Q: The target is a toxin from Bifidobacteriaceae, possibly just one domain of it.

Target sequence: MNIFPSALKHGITPEQSVYVVEHALKIYELDNDPLKLLYLGADDKGTLLEVIATQTKYGHTIIHSMKMRTQYKKLLNTKRR

Starting nanobody (VHH) sequence: EVQLVESGGGLVQPGGSLRLSCTASGMTGSIVSIGWYRQAPGNQRELAATISSSGTIKYADSVKGRFTISRDKNTVYLQMNSLKPEDTAVYYCHLIERERRIELPQYWGQGTQVTVSS

Computed backbone of the complex, before any changes:
């Protein structure tokens, strides 16, 4: 998994970001050319994170990661059905 | 209803091989990603191998060179060679689907046990 410097600016480690991508509670498509995905979940210590990845020539690349904002915490409560 | 049907697990000696398969059915959309996670007793579930709709493949470092993922339509295969006791785990098929909603639903198989023991 490639990680761009933009994903480090909020103090979230690459390991935290990868954990959330691999164990996401919810995944949302933000854009589709190129594919851009929003991953919502908790890291291995229970901290809620929002992580964005997009398709690049290097593969699926994490470009943004930070503690989950309130607007996205509301999405964890939405119906999946 | 989306269902993932796994097969191919079992008991094998170290150095042996197994081939897992997983067939996805009941989808209303297309595959974004399909693959395999594994969970050994007392451990967290970890990625083993995935393949994306574009054909991009990712392996865990611990299985590179020994495991090969491949896909034929809605069926994904994991060829596991040179198996080690450390590969003992329940292997779960994992699917991310794109349907007409903005949320991409995830699905998990029931798991198939792989045991590598003398």
């Amino acid at each position: 998994m490639n990680i761009f410097p933009s994903a480090l600016k909020h103090g979230i480690t690459p390991e935290q970001s990868v954990y959330v991508v691999e164990h996401a509670l919810k995944i949302y498509e933000l854009d589709n050319d190129p594919l851009k995905l929003l991953y919502l979940g908790a890291d291995d210590k229970g901290t809620l994170l929002e992580v964005i990845a997009t398709q690049t020539k290097y593969g699926h690349t994490i470009i943004h990661s930070m503690k989950m904002r309130t607007q996205y915490k509301k999405l964890l409560n939405t119906k999946r059905r | 209803e989306v269902q993932l049907v796994e097969s191919g697990g079992g008991l094998v000696q170290p150095g042996g091989s197994l081939r897992l398969s997983c067939t996805a059915s009941g989808m209303t959309g297309s595959i974004v990603s399909i693959g395999w996670y594994r969970q050994a007793p007392g451990n967290q579930r970890e990625l083993a191998a995935t393949i994306s709709s574009s054909g991009t493949i990712k392996y865990a470092d611990s299985v590179k060179g020994r495991f090969t993922i491949s896909r034929d339509k809605n069926t994904v295969y994991l060829q596991m060679n040179s198996l080690k006791p450390e590969d003992t785990a329940v292997y779960y098929c994992h699917l991310i689907e794109r349907e007409r909603r903005i949320e991409l639903p995830q699905y998990w198989g029931q798991g198939t046990q792989v045991t590598v023991s003398s």

A: All structures and effects on binding described here come from computational prediction, not laboratory measurement.

Q: Numbering each chain sequentially, does the nanobody's p.Arg98Asn + p.Arg101Asp + p.Ile102Met variant gain or lose affinity?

A: It is predicted to lose affinity. These substitutions remove two positive charges from the CDR3 loop and add a negative one. Neither this variant nor the starting design, our reference, docks reliably, so contacts cannot explain the loss.

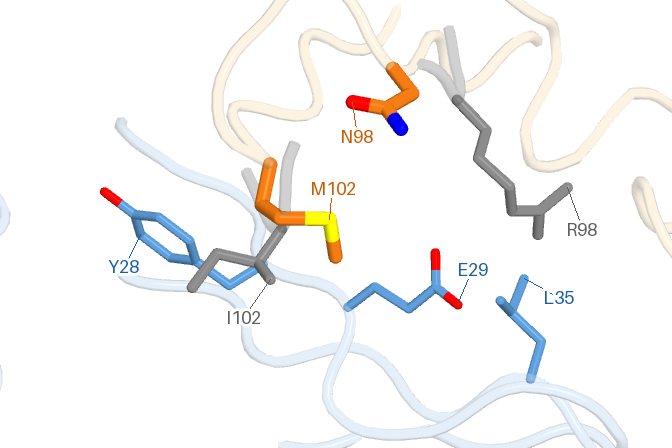
Binder substitutions p.Arg98Asn and p.Ile102Met, with old side chains gray, new ones orange, and target Tyr28, Glu29 and Leu35 blue. Throughout, dashed lines are the polar contacts of just the one model drawn; the discussion ignores those that don't recur across predictions.

Q: What is the expected affinity change for p.Arg101Thr + p.Leu104Val?

A: A decrease. Both CDR3 side chains become shorter and beta-branched, and the binder's placement remains uncertain.

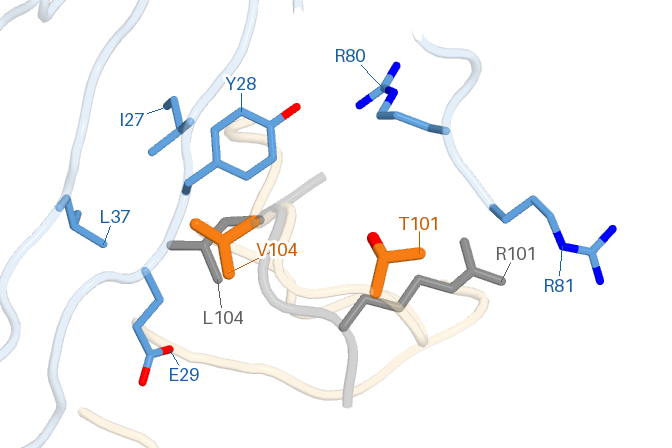
Substitutions p.Arg101Thr and p.Leu104Val with target Ile27, Tyr28, Glu29, Leu37, Arg80 and Arg81.

Q: Is p.Arg98Ser + p.Glu103Val + p.Gln106Glu favourable or unfavourable for binding?

A: Unfavourable, by prediction. CDR3 loses two charged side chains and gains an acid elsewhere, without finding a definite site.

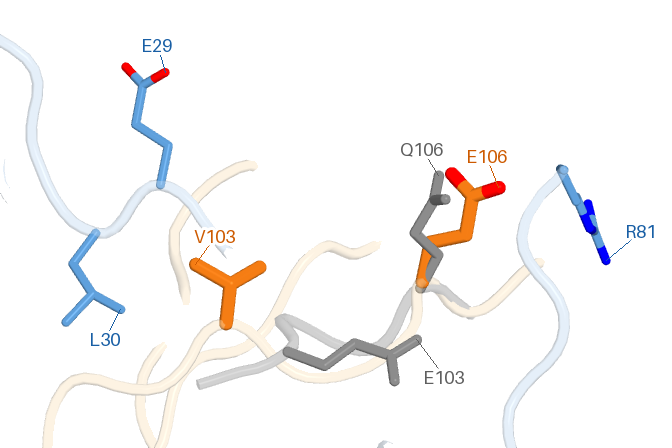
Substitutions p.Glu103Val and p.Gln106Glu with target Glu29, Leu30 and Arg81, the old binder overlaid on the new pose.

Q: Does p.Thr28Ser outperform the reference?

A: No, they are predicted to perform alike. This CDR1 substitution removes only a methyl group, and the serine makes no lasting contact with the target. The reference stays.

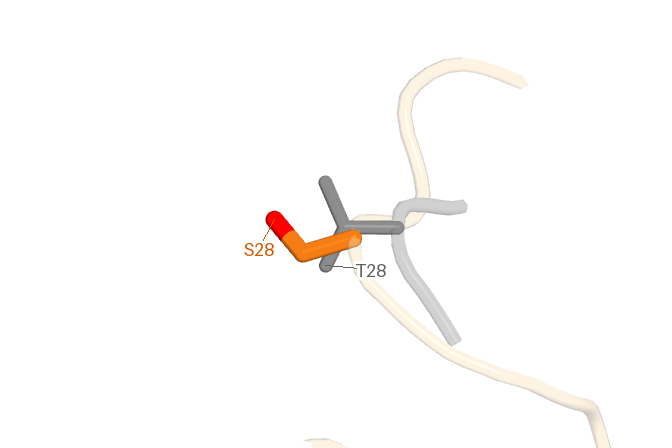
Substitution p.Thr28Ser, with no target residue near enough to draw.

Q: Tell me whether p.Ile96Trp + p.Arg101Thr gains or loses affinity.

A: It loses predicted affinity. CDR3 acquires a bulky aromatic ring and sheds a charge, but there is no dependable pose in which to judge either change.

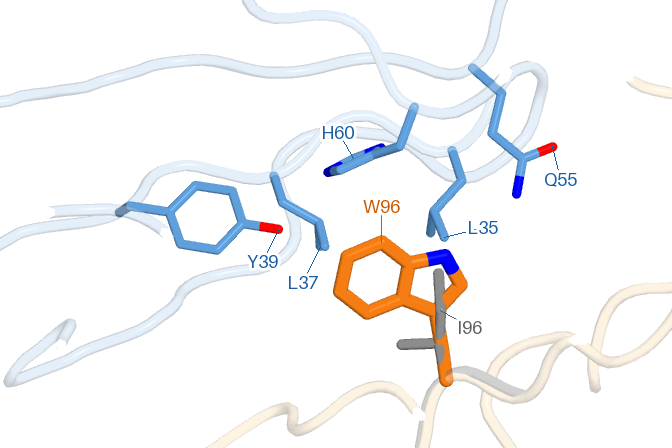
Substitution p.Ile96Trp with target Leu35, Leu37, Tyr39, Gln55 and His60, the old binder overlaid on the new pose.

Q: What change is expected for p.Glu103Leu?

A: A decrease in affinity. A hydrophobic side chain replaces a CDR3 acid, and the docking stays unresolved.

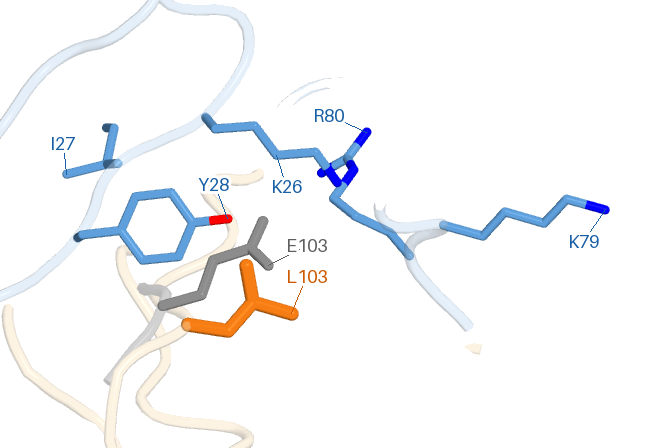
Substitution p.Glu103Leu with target Lys26, Ile27, Tyr28, Lys79 and Arg80.

Q: State whether p.Arg98Tyr + p.Arg101Glu + p.Leu104Arg is favourable or unfavourable.

A: It is computed to be unfavourable. The substitutions rearrange CDR3's charges and make a hydrophobic position basic, with no trustworthy contacts to show which matters.

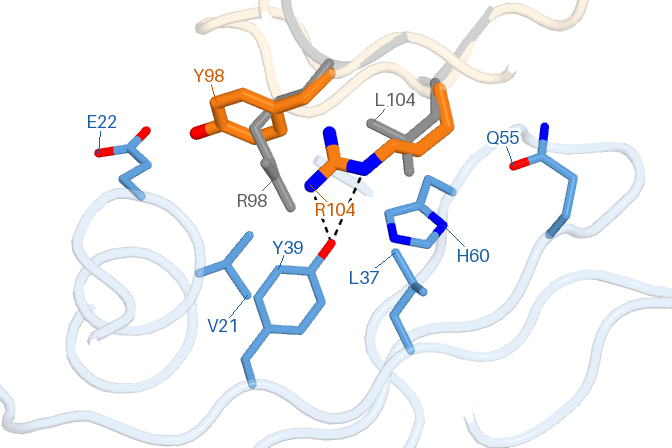
Substitutions p.Arg98Tyr and p.Leu104Arg with target Val21, Glu22, Leu37, Tyr39, Gln55 and His60, the old binder overlaid on the new pose.

Q: Does p.Arg98His + p.Arg101Leu + p.Ile102Thr bind better than the reference?

A: No, it is predicted to underperform, again without a settled pose. Every variant replacing binder Arg98 or Arg101 has fared worse, though neither has been changed alone.

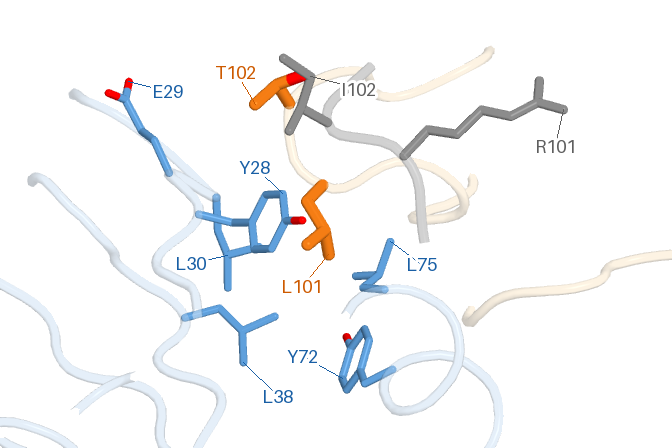
Substitutions p.Arg101Leu and p.Ile102Thr with target Tyr28, Glu29, Leu30 and Leu38, the old binder overlaid on the new pose.

Q: Does p.Ile102Tyr + p.Glu103Thr + p.Gln106Ser gain or lose affinity?

A: The model has it losing affinity. CDR3 gains a ring and two small hydroxyl side chains, but its placement is too uncertain to suggest a cause.

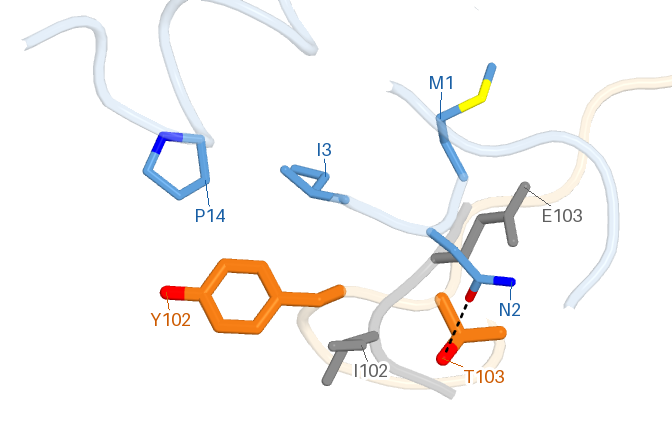
Substitutions p.Ile102Tyr and p.Glu103Thr with target Met1, Asn2, Ile3 and Pro14, the old binder overlaid on the new pose.

Q: What is the expected affinity change for p.Glu103Gln?

A: A decrease. Glutamine keeps glutamate's size but lacks its charge. Since leucine also does worse here, the acid may matter, although no reliable pose reveals a partner.

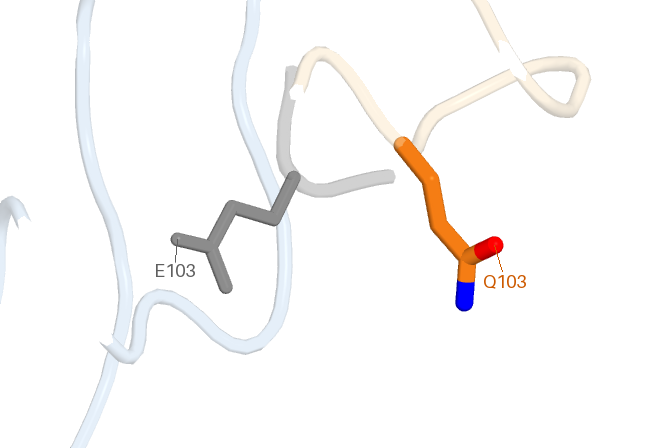
Substitution p.Glu103Gln, the old binder overlaid on the new pose, with no target residue near enough to draw.

Q: Is p.Ile96Leu + p.Pro105Glu favourable or unfavourable?

A: Strongly favourable in the prediction, and it becomes the reference. A defined pose now emerges. In CDR3, Leu96 grazes a hydrophobic patch formed by target Ile27, Leu35 and Leu37, while Glu105 makes a salt bridge with target Arg80. Removing proline also frees the backbone, which might help the loop fit, but neither substitution can be credited alone.

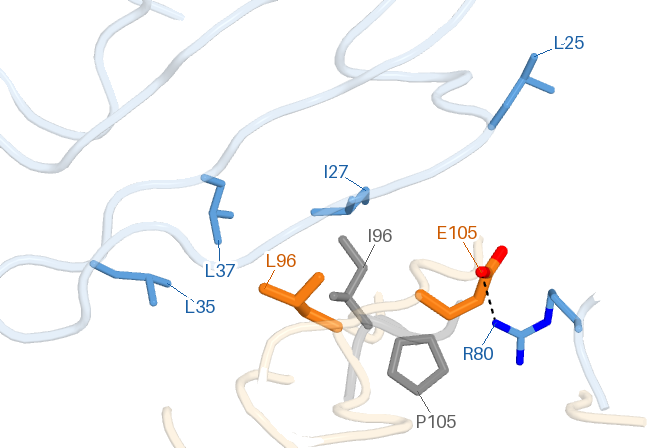
Substitutions p.Ile96Leu and p.Pro105Glu with target Leu25, Ile27, Leu35, Leu37 and Arg80.

Q: Does p.Glu99Ile outperform this reference?

A: Yes, it is predicted to bind better and is carried forward. Binder Glu99 has no stable partner, whereas isoleucine rests against Arg80 in a target loop. Arginine's long hydrocarbon stem offers a nonpolar surface, which may account for the gain.

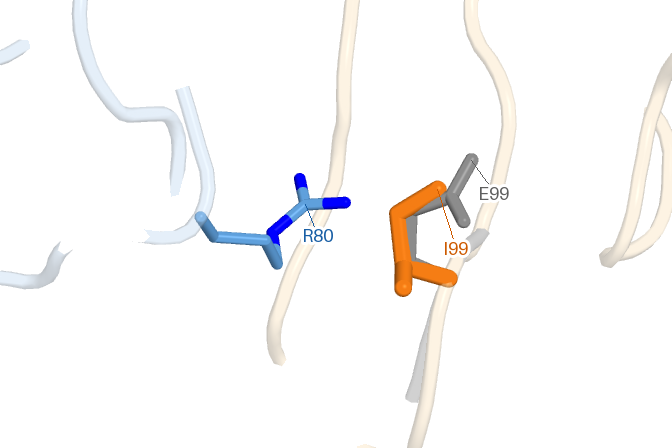
Substitution p.Glu99Ile with target Arg80.

Q: Tell me whether p.Ile102Met + p.Leu104Trp + p.Glu105Tyr gains or loses affinity.

A: It loses affinity in the model. Binder positions 102 and 104 keep their backbone hydrogen bonds to Glu29 and Ile27 on a target strand. Met102 loses isoleucine's packing on target Tyr28 and Glu29, while Trp104 spreads from Ile27 to Glu29, Leu35 and Leu37. Tyr105 lies against target Leu25 and Lys26 and hydrogen-bonds to the lysine, whereas the reference's Glu105 no longer has a steady partner.

The pose shifts, bringing binder Thr28 and Glu97 to target Arg80, and binder Gln106 to the backbone of target Ala24. These added contacts do not explain the loss.

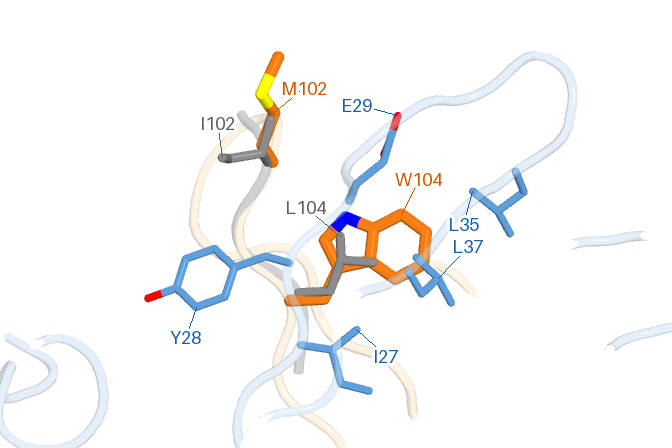
Substitutions p.Ile102Met and p.Leu104Trp with target Ile27, Tyr28, Glu29, Leu35 and Leu37.

Q: What affinity change is expected for p.Leu104Phe?

A: None to speak of, so the reference stays. Phenylalanine keeps leucine's backbone bond and packing with target Ile27 and also reaches Glu29, Leu35 and Leu37. However, binder Ile102 loses its packing on target Tyr28 and Glu29, so the effects may cancel.

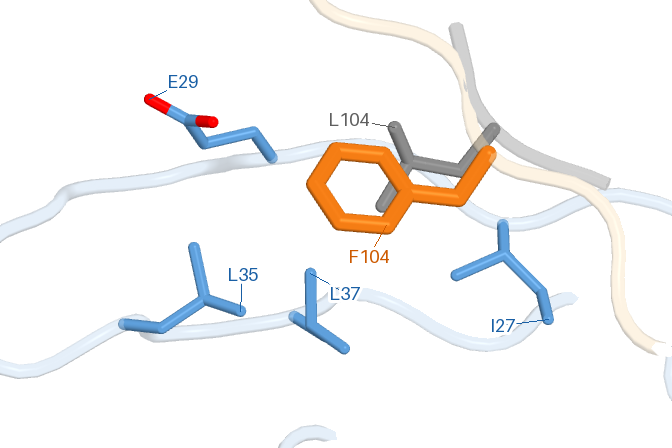
Substitution p.Leu104Phe with target Ile27, Glu29, Leu35 and Leu37.

Q: Is p.Glu105Asp favourable or unfavourable?

A: Neither; it looks neutral in the prediction and is not kept. The shorter acid forms a salt bridge with target Arg80 that the reference's glutamate does not sustain. That bridge seems to add little, perhaps because water competes for the charges.

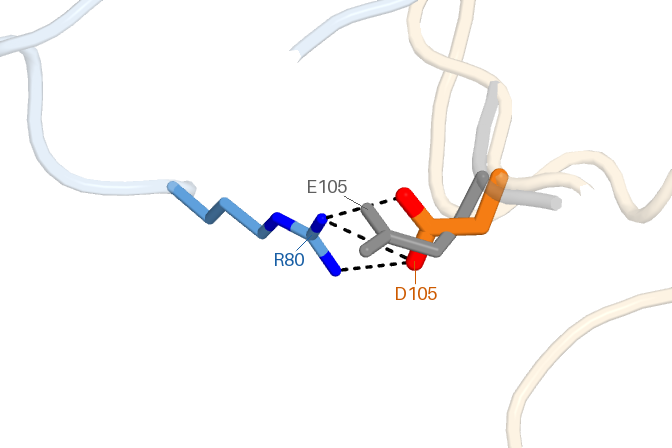
Substitution p.Glu105Asp with target Arg80.

Q: Does p.Ile99Tyr + p.Ile102Tyr outperform the reference?

A: Yes, it is predicted to, and it becomes the new reference. Tyr99 lies against target Arg80, as isoleucine does, and aromatic rings generally suit arginine. Tyr102 keeps the backbone bond to target Glu29 but gives up packing on Tyr28 and Glu29, while binder Leu104 gains contact with target Leu37. The source of the gain is unclear.

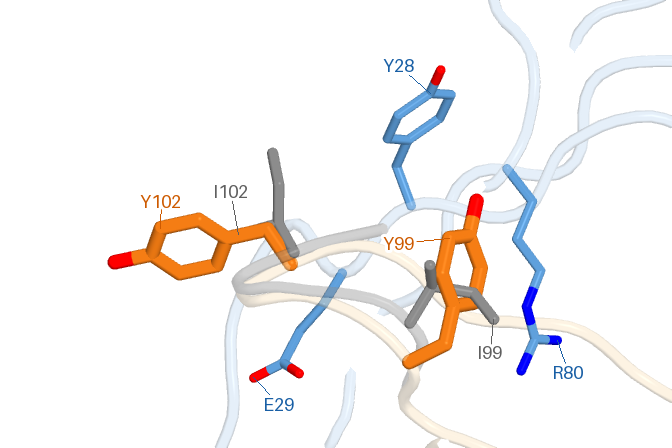
Substitutions p.Ile99Tyr and p.Ile102Tyr with target Tyr28, Glu29 and Arg80.

Q: Does p.Arg98Lys + p.Tyr102Ile + p.Leu104Phe gain or lose affinity?

A: It is predicted to lose affinity. Lys98 preserves arginine's salt bridge with target Glu29, Ile102 adds packing on that residue, and Phe104 extends to target Leu35. Both backbone bonds survive, so the contacts leave the loss unexplained. Arginine's broader hydrogen-bonding group or the ring at 102 might matter.

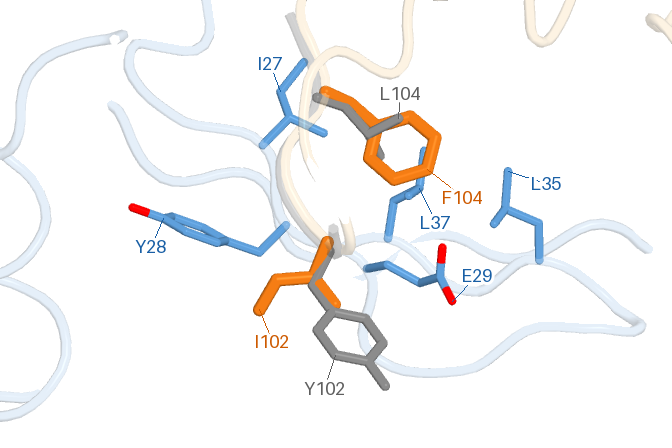
Substitutions p.Tyr102Ile and p.Leu104Phe with target Ile27, Tyr28, Glu29, Leu35 and Leu37.

Q: What is the expected change for p.Lys58Asn + p.Leu96Phe?

A: A decrease in affinity. In CDR2, Lys58's hydrogen bond to target Gln55 gives way to Asn58 packing on target Thr56 and Lys57. Phe96 presses on target Ile27, Leu35 and Leu37, which leucine only brushes, and reaches His60.

The binder also moves, its Val32, Ser33 and Tyr37 meeting target Leu35, Gln55 and Gly59, respectively. Binder Leu104 leaves target Leu37, and binder Gln106 and Trp108 lose their hydrogen bonds to the backbone of target Glu22. Those losses may outweigh the new contacts.

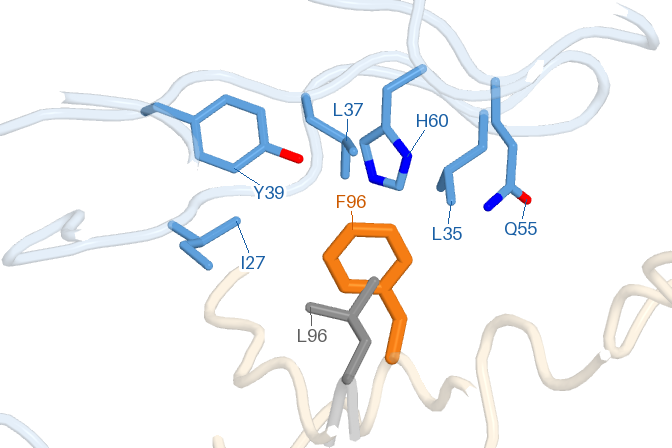
Substitution p.Leu96Phe with target Ile27, Leu35, Leu37, Tyr39, Gln55 and His60.

Q: State whether p.Leu96Phe + p.Tyr99Ile + p.Leu104Phe is favourable or unfavourable.

A: Favourable, by prediction, and it is kept. Phe96 turns leucine's light touch into packing on target Ile27 and Leu37. Phe104 retains the backbone bond and leucine's packing, adding target Tyr28 and Leu35. Ile99 lacks tyrosine's contact with target Arg80, but binder Tyr102 now packs on target Glu29, and binder Glu103 forms a salt bridge with target Lys26.

The two phenylalanines may fill the hydrophobic patch better together. Each also appears in a losing variant, and Phe104 alone is neutral against an earlier reference, so the gain belongs to the combination.

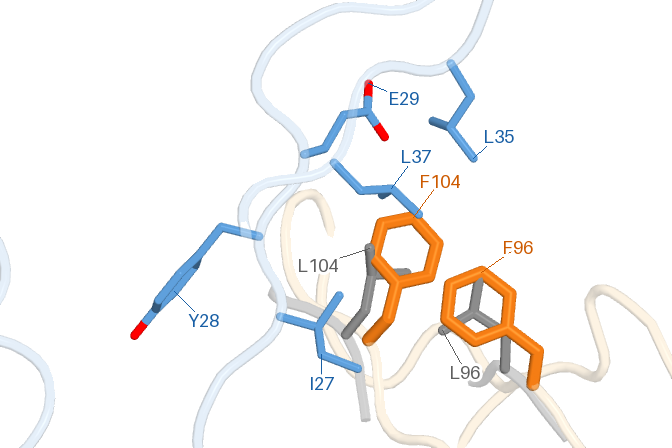
Substitutions p.Leu96Phe and p.Leu104Phe with target Ile27, Tyr28, Glu29, Leu35 and Leu37.

Q: Which design is best overall?

A: That last variant, which differs from the start by p.Ile96Phe + p.Glu99Ile + p.Ile102Tyr + p.Leu104Phe + p.Pro105Glu. It has a confidently modelled interface and far better predicted binding.

Final sequence: EVQLVESGGGLVQPGGSLRLSCTASGMTGSIVSIGWYRQAPGNQRELAATISSSGTIKYADSVKGRFTISRDKNTVYLQMNSLKPEDTAVYYCHLFERIRRYEFEQYWGQGTQVTVSS

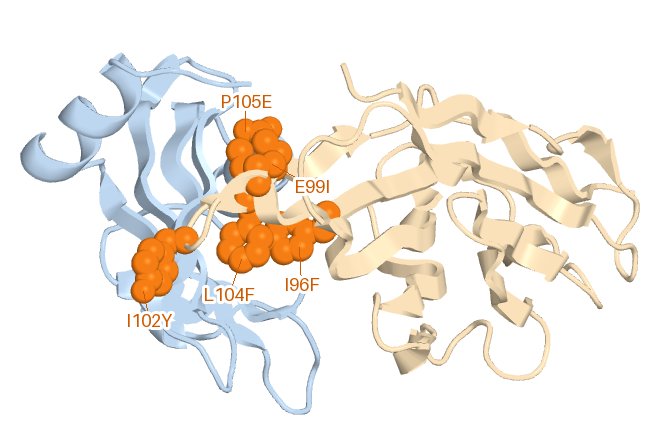
The final complex, with the target pale blue, the binder pale orange and side chains differing from the start as orange spheres.

Q: What does this target want from a binder?

A: The predictions favour a CDR3 that lies along the target's strand, with binder positions 102 and 104 bonding backbone to backbone with Glu29 and Ile27. They favour tyrosine at 102, and phenylalanines at 96 and 104 that together cover target Ile27, Leu35 and Leu37.

Complementary charges surround this core: binder Arg98 pairs with target Glu29, binder Glu103 with target Lys26, and binder Glu105 with target Arg81, though the contact at 105 varies between models. Position 99 does better with isoleucine than glutamate, despite ending without a steady contact. At the target's helix, binder Gln106 and framework Trp108 hydrogen-bond to the backbone around Val21 and Glu22, and framework Arg45 packs on Glu22.

The predictions argue against neutralising binder Glu103 and, less directly, against replacing Arg98, Arg101 or Lys58, or restoring Pro105. Avoid adding bulk just to make more contacts, since both variants that shift the established pose are predicted to bind worse.